The surface this binder covers is mostly helical, a patch of leucines and small side chains with a few charged and aromatic residues around it. It belongs to a bacterial DUF433 domain-containing protein.

Here is the target: MKYVHPRYPRITIDPDVCTGKPCIRGIRFPVTSLLAYLSSGMTYEALLTEFPFLEREDILEALSFSSEMLHENFFRFKKQLNNEVFA

And here is our starting design, a minibinder of 74 residues: SESFEERIERVAKEYGLENSPDYEEGRRILRELEETKDFERFFEKAYELIGTSPDGRKYAEALSKLLLEVVLNQ

Predicted starting complex, target first:
Amino acid sequence: MKYVHPRYPRITIDPDVCTGKPCIRGIRFPVTSLLAYLSSGMTYEALLTEFPFLEREDILEALSFSSEMLHENFFRFKKQLNNEVFA
Amino acid sequence: SESFEERIERVAKEYGLENSPDYEEGRRILRELEETKDFERFFEKAYELIGTSPDGRKYAEALSKLLLEVVLNQ
């Protein structure tokens, strides 16, 4: 079952895509991979060149989503779903 | 410029976490993230700390701020 966070329509959570990790628009590209690339010093321009399916808005929304992941009840609901799958 | 450890200390002071019983665990989570860039493991451990600590809301604030600093190389 696919799930889309109400405030982050570009971030999808689908058990059949990357084992339910938050991903960009249903593509097999996890938000956490995006964070790893940025933290290693890749610029937005380099990311968009390397991954042509990415849009600038995807990067901006993933950053906002990641900041919110630690504060919101969404993490609690998401973790419950994943924990039931990954017992 | 500010070292990663100095940044952790500054943010911990900002949110009143210096004397939190889970302060050292929060520091270990961030060191591991800086060393490995394993954001999946970071979120797993951070979520557990936030959910179990008496200071969980403060950790949610502090870890969220420090996460962005790691990602954006600030």

The binder meets the target with its third and fourth helices. Every verdict on binding comes from a prediction of that interface, so structures and outcomes alike are computed, not measured. Each variant is made from, and compared with, the best design so far, which we'll call the parent. Substitutions are always in the binder.

We begin with L63I, in helix 4, where Leu63 only grazes the target's Leu70. This yields a binder predicted to grip far less firmly than the parent. No reliable bound arrangement emerges, and so faint a contact hardly explains the loss. Perhaps isoleucine, which branches close to the backbone, disturbs the binder's own packing.

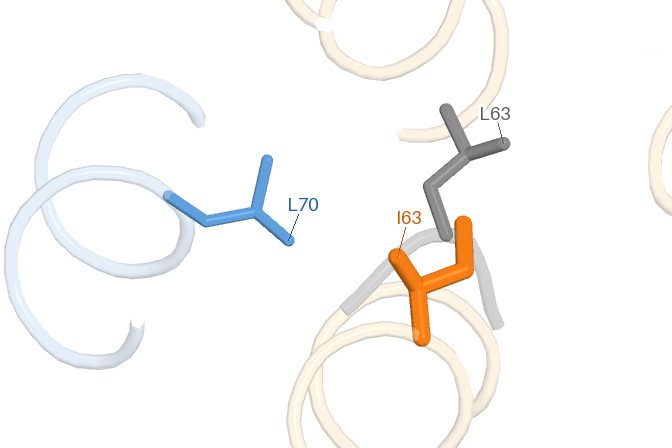
L63I beside the target's Leu70, with the old side chain in gray, the new one in orange and the target in blue. Throughout, dashed lines are the polar contacts of just the one model drawn; a bond that most other predictions lack is treated as absent in the text.

Now take E40A, in helix 3. Glu40 forms a salt bridge with the target's Lys21 and a hydrogen bond with its Thr32. Once alanine is introduced, the modelled interaction weakens sharply, and the binder can't be placed with confidence. A methyl group can make neither bond, which suggests that this polar contact is an anchor.

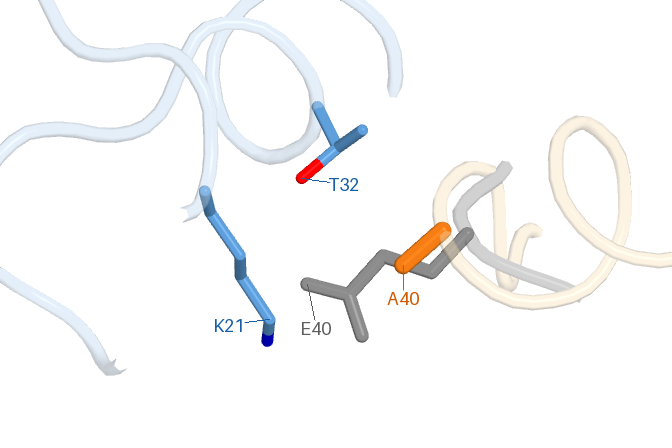
E40A with the target's Lys21 and Thr32.

Next door, F39I replaces a ring that rests against the target's Thr32, Leu35, Ala36 and Ser39. The binder bearing it is predicted to underperform the parent by a wide margin. Its position on the target becomes uncertain, probably because isoleucine can't cover that stretch of helix as a broad, flat ring does.

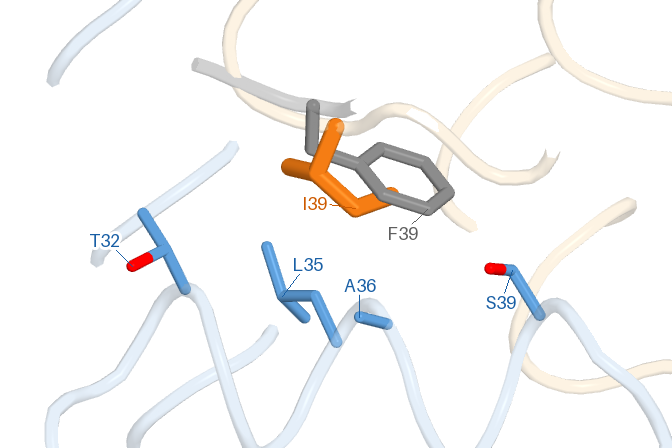
F39I facing the target's Thr32, Leu35, Ala36 and Ser39.

Back in helix 4, L68K changes a leucine lying against the target's Ser67. The predicted affinity comes out about even, and we keep the parent. Lysine only brushes Ser67, while the binder's Val71 and Gln74 pick up the target's Leu63 and Ser39, respectively. The position seems exposed enough to accept a charge.

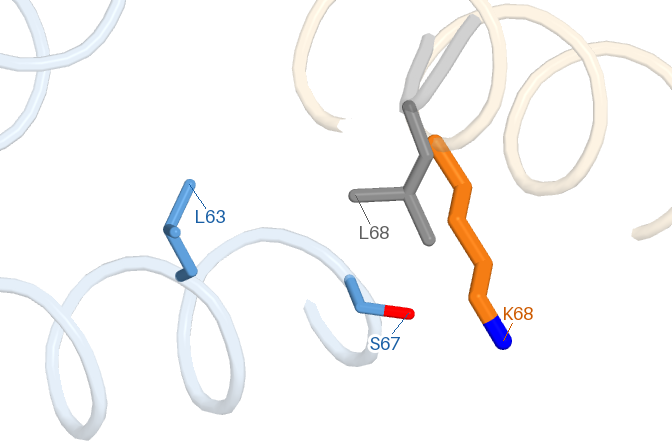
L68K near the target's Leu63 and Ser67.

A60E, in the same helix, replaces an alanine touching the target's His71. The prediction reads as roughly affinity-neutral, so the parent stays. Glutamate reaches the target's Leu70, His71 and Glu72, hydrogen bonding to His71 and the Glu72 backbone, and the binder's Tyr47 bonds to the backbone of target Met69. But binder Ser64 loses its hydrogen bonds to target Ser67, and binder Glu61 leaves His71. The gains and losses may simply cancel.

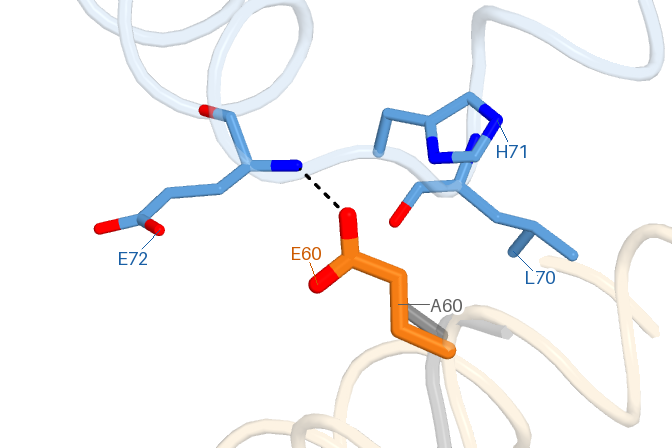
A60E with the target's Leu70, His71 and Glu72.

F39P/S64A alters both contact helices. Phe39 covers the patch around the target's Leu35, while Ser64 hydrogen bonds to its Ser67 and touches its Leu70 and His71. Should the binder carry this pair, its affinity is expected to fall steeply. There is no dependable complex to inspect. Proline removes the ring and can strain a helix, and alanine removes a hydroxyl, so either could contribute.

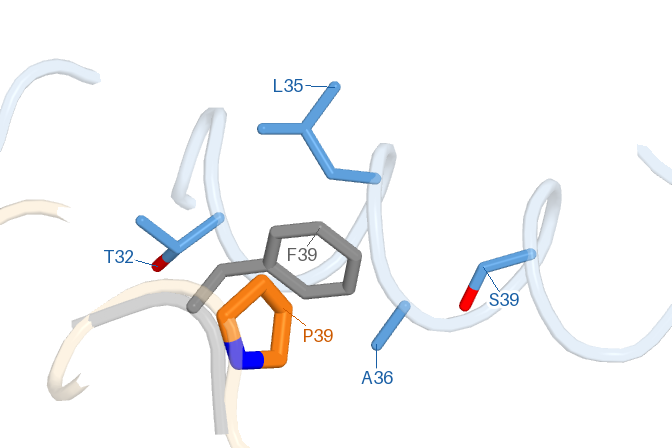
F39P, with the variant laid onto the parent's pose, beside the target's Thr32, Leu35, Ala36 and Ser39.

E9R takes us to helix 1, where Glu9 has no lasting contact with the target. It yields a binder predicted to grip more firmly, and this becomes the parent. Arg9 makes no steady contact either, so the interface doesn't explain the gain. Reversing the charge might affect the binder's fold or its overall electrostatics.

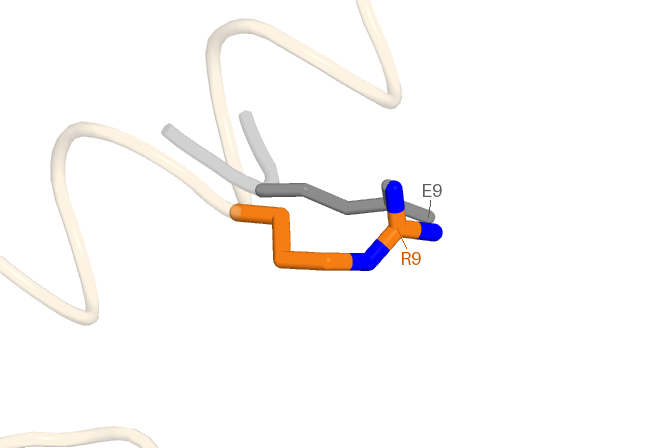
E9R, with no target residue close enough to be drawn.

On that background comes F39I/Y47V, both in helix 3. Phe39 still sits on the patch around the target's Leu35, and Tyr47 leans on its Phe75. Once these substitutions are introduced, the computed interaction weakens greatly, leaving no trustworthy placement. F39I was very costly alone and could account for this, so we learn little about Tyr47.

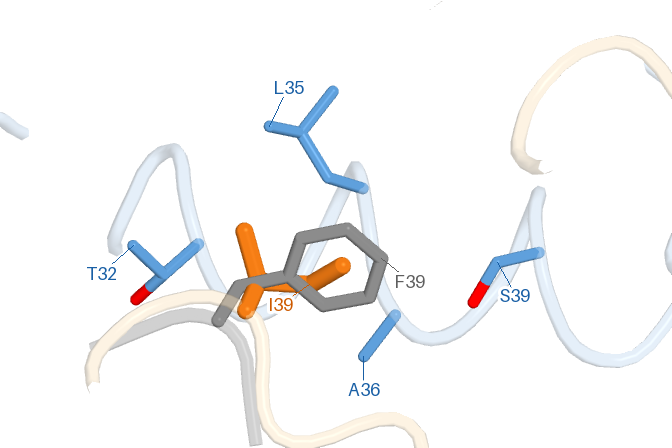
F39I, from the double variant, with the target's Thr32, Leu35, Ala36 and Ser39.

V70A/V71G changes the end of helix 4, where Val70 skims the target's Ser39 and Val71 nestles against its Leu35 and Leu38. In the prediction, this binder falls far short of the parent. Ala70 has no steady contact, and Gly71 instead makes a backbone hydrogen bond to the target's Tyr44. The binder's Lys37 bonds to target Ser39 and its Gln74 meets Tyr44, but its Phe42 and Ser64 both leave target Leu70. New hydrogen bonds apparently don't repay the lost hydrophobic packing, though we can't separate the two substitutions.

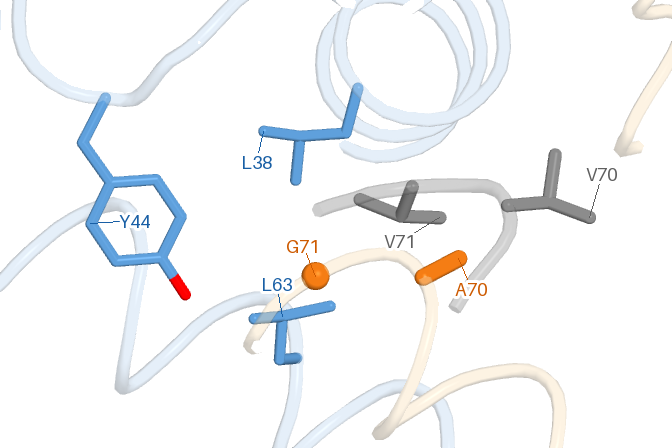
V70A/V71G, with the parent laid onto the new pose, near the target's Leu38, Tyr44 and Leu63.

With S64Y we return to Ser64, which in this parent lies against the target's Leu70. The variant's predicted affinity comes out far behind. No convincing bound structure is found. Serine sits where the two proteins approach closely, and there is probably no room for a tyrosine ring.

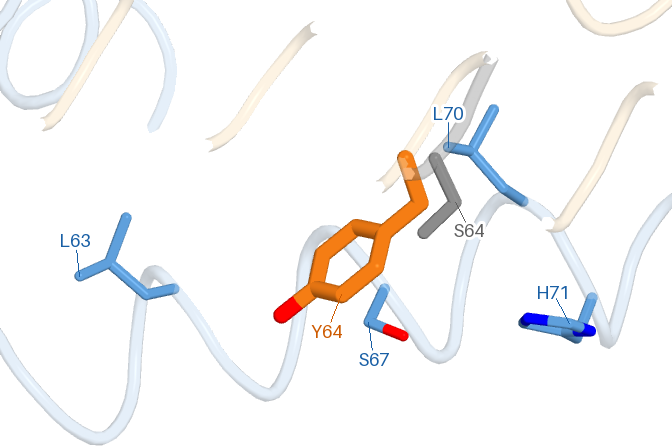
S64Y among the target's Leu63, Ser67, Leu70 and His71.

A60V revisits the alanine beside the target's His71. The computed verdict is essentially affinity-neutral, and we don't carry it forward. Valine keeps His71 and adds the target's Phe74, while binder Tyr47 and Ile50 gain target Asn73 and Phe74, respectively. However, binder Phe42 and Ser64 lose target Leu70. As with glutamate, a larger residue here seems to trade one set of contacts for another.

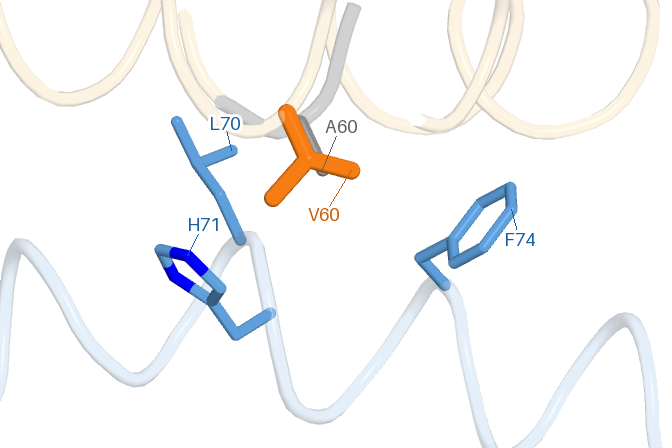
A60V with the target's Leu70, His71 and Phe74.

V70D changes the valine that just reaches the target's Ser39. Should the binder carry it, its predicted affinity drops a long way. The model offers no secure placement, and that light contact doesn't tell us why. Aspartate is a poor helix former and costly to bury, so the trouble may lie within the binder.

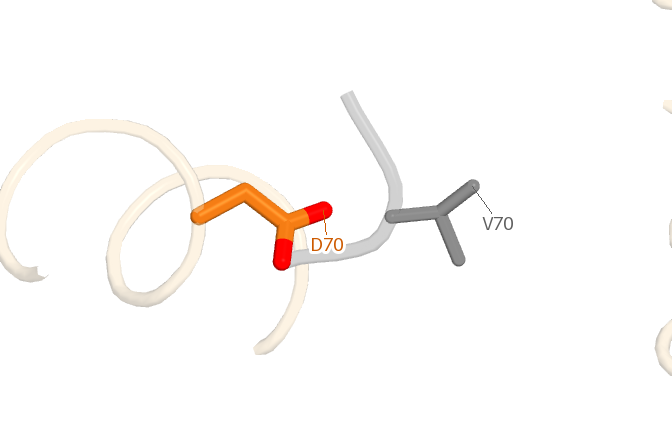
V70D, with the variant laid onto the parent's pose and no target residue close enough to be drawn.

Consider F43E/V71H. Phe43, in helix 3, contacts the target's Thr32, Leu35, Ser66 and Leu70, and Val71 meets its Leu35 and Leu38. The pair yields a binder expected to hold on far less firmly. We get no reliable view of the new contacts. Both substitutions bring polar groups to a leucine-rich surface, a plausible cost that we can't divide between them.

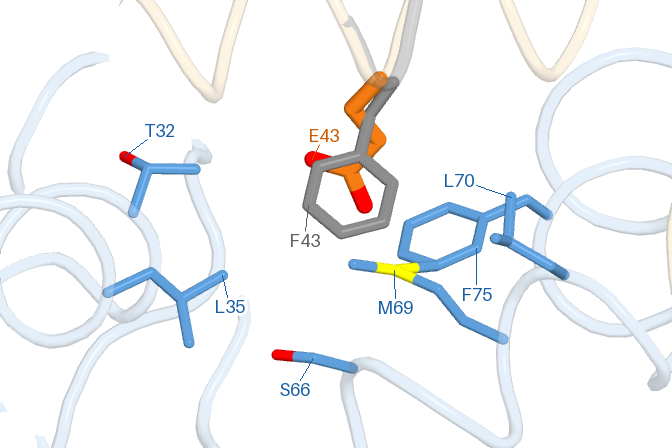
F43E, with the variant laid onto the parent's pose, among the target's Thr32, Leu35, Ser66, Met69, Leu70 and Phe75.

F42A/Y47F stays within helix 3, where Phe42 touches the target's Leu70 and Tyr47 its Phe75. Once both are introduced, the predicted interaction becomes much weaker, with no well-defined complex. Losing a whole ring at position 42 is the larger chemical change, but the tyrosine hydroxyl may matter too, and neither is tested alone.

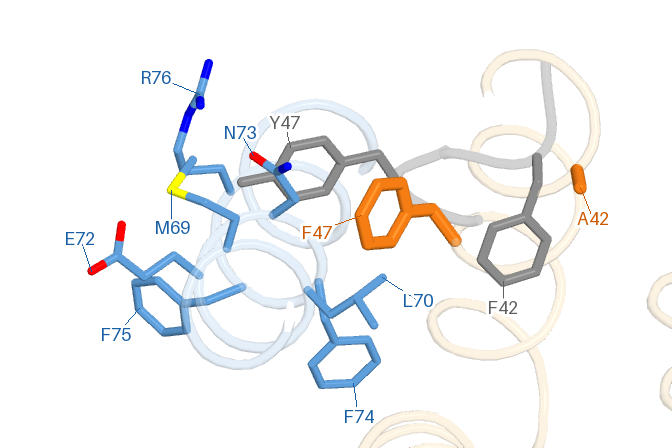
F42A/Y47F with the target's Met69, Leu70 and Glu72 through Arg76.

E40D shortens the glutamate that pairs with the target's Lys21 and rests on its Thr32. The binder bearing it is predicted to outperform the parent, and takes its place. Aspartate keeps the salt bridge and the packing, and makes a hydrogen bond to Thr32, which glutamate had in the starting design but lacks in the E9R parent. The shorter side chain likely positions its carboxylate better for both partners.

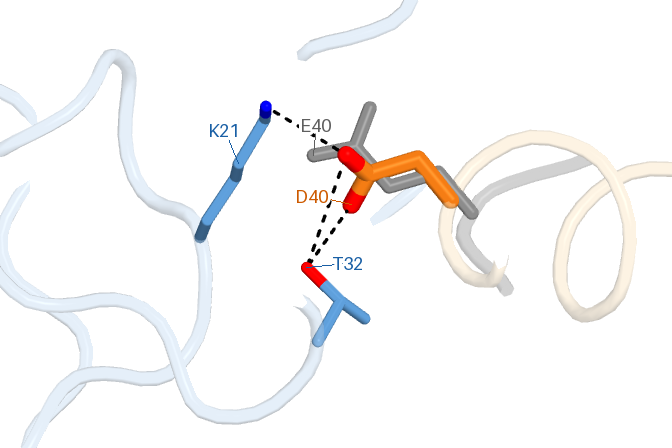
E40D beside the target's Lys21 and Thr32.

Next is G26A/L67Q. Gly26, in helix 2, has no steady contact with the target, while Leu67, in helix 4, presses against the target's Ser66. The modelled affinity comes out ahead, so both substitutions join the parent. Ala26 stays off the interface, and Gln67 hydrogen bonds to the Ser66 backbone. Binder Ala46 and Tyr47 gain packing with target Leu70 and Phe75, respectively, and binder Arg57 forms a salt bridge with target Glu72. Meanwhile, the binder's Phe43, Ala60 and Leu68 let go of the target's Ser66, His71 and Ser67, in that order. Alanine may steady its helix, and glutamine may suit the polar backbone, but neither can claim the credit alone.

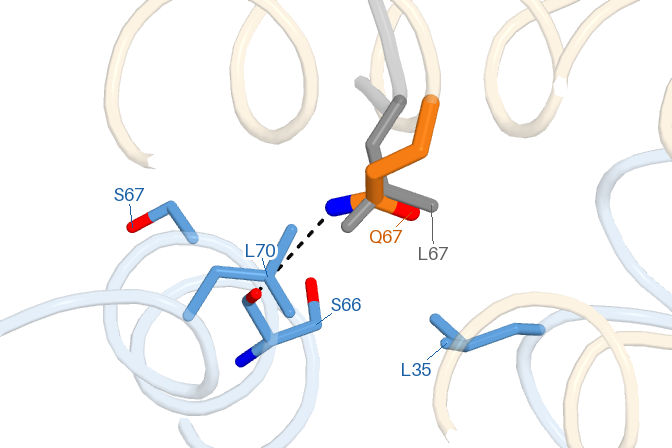
L67Q among the target's Leu35, Ser66, Ser67 and Leu70.

F43D replaces a ring that now contacts the target's Thr32, Leu35, Met69 and Leu70. The prediction marks it as strongly affinity-reducing, and the binder finds no clear seat on the target. This time position 43 changes alone. As with the glutamate tried there, a carboxylate probably leaves a gap and is hard to bury among hydrophobic side chains.

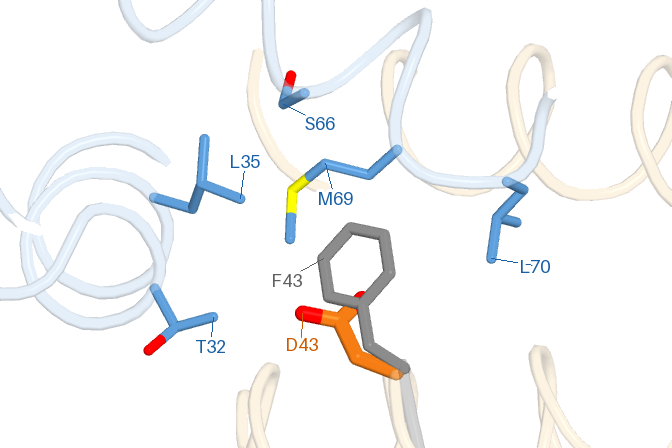
F43D, with the variant laid onto the parent's pose, among the target's Thr32, Leu35, Ser66, Met69 and Leu70.

D40E/V70I changes Asp40, bonded to the target's Lys21 and Thr32, and Val70, at the fringe of its Ser39. Should the binder carry both, its affinity is expected to fall, so the parent stays. Glutamate keeps the salt bridge but loses the Thr32 hydrogen bond, and isoleucine touches Ser39 as lightly as valine did. That fits the earlier preference for aspartate, although isoleucine may share the cost.

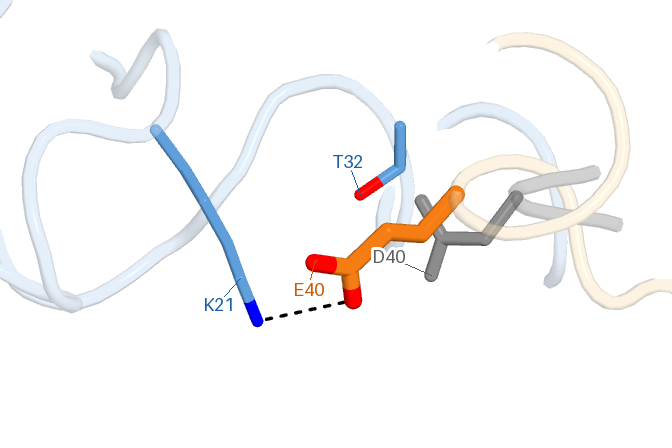
D40E with the target's Lys21 and Thr32.

The best design overall therefore carries E9R/G26A/E40D/L67Q. It is predicted to bind far better than the starting design, and its interface is modelled with confidence.

Here is its sequence: SESFEERIRRVAKEYGLENSPDYEEARRILRELEETKDFDRFFEKAYELIGTSPDGRKYAEALSKLQLEVVLNQ

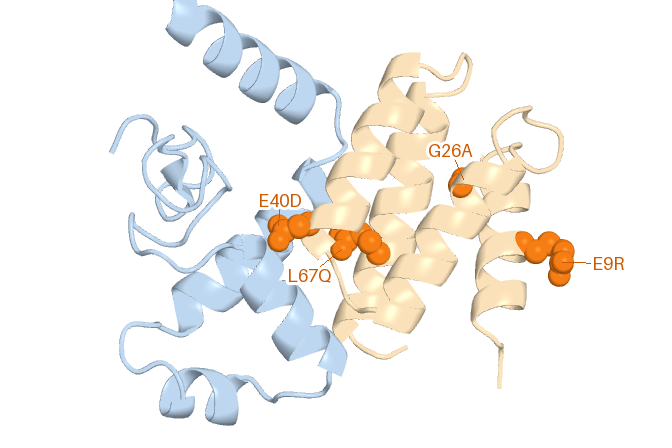
The whole final complex, with the target in pale blue, the binder in pale orange and the side chains that differ from the start as orange spheres.

So what does this target want? The predictions favor an aromatic face on binder helix 3, with Phe39 over the target's Thr32 to Ser39, Phe43 spanning its Leu35 and Leu70, and Phe42 and Tyr47 around its Leu70 and Phe75. The evidence is clearest for positions 39 and 43, each changed alone. Beside them, the predictions favor an acid at position 40, preferably aspartate, to engage the target's Lys21 and Thr32.

On helix 4, they favor a small residue such as serine at 64 and, on evidence from paired substitutions, a hydrophobic one at 71 against the target's Leu35 and Leu38. Glutamine at 67 is favored together with alanine at 26, and arginine at 9 helps without a steady contact. Positions 60 and 68 accept the changes tried, with no clear gain.

They argue against trimming the central rings, putting charge on the hydrophobic patch, or crowding position 64. They also favor leaving the binder's Leu63 and Val70 alone, since a residue that scarcely meets the target can still matter greatly to predicted binding.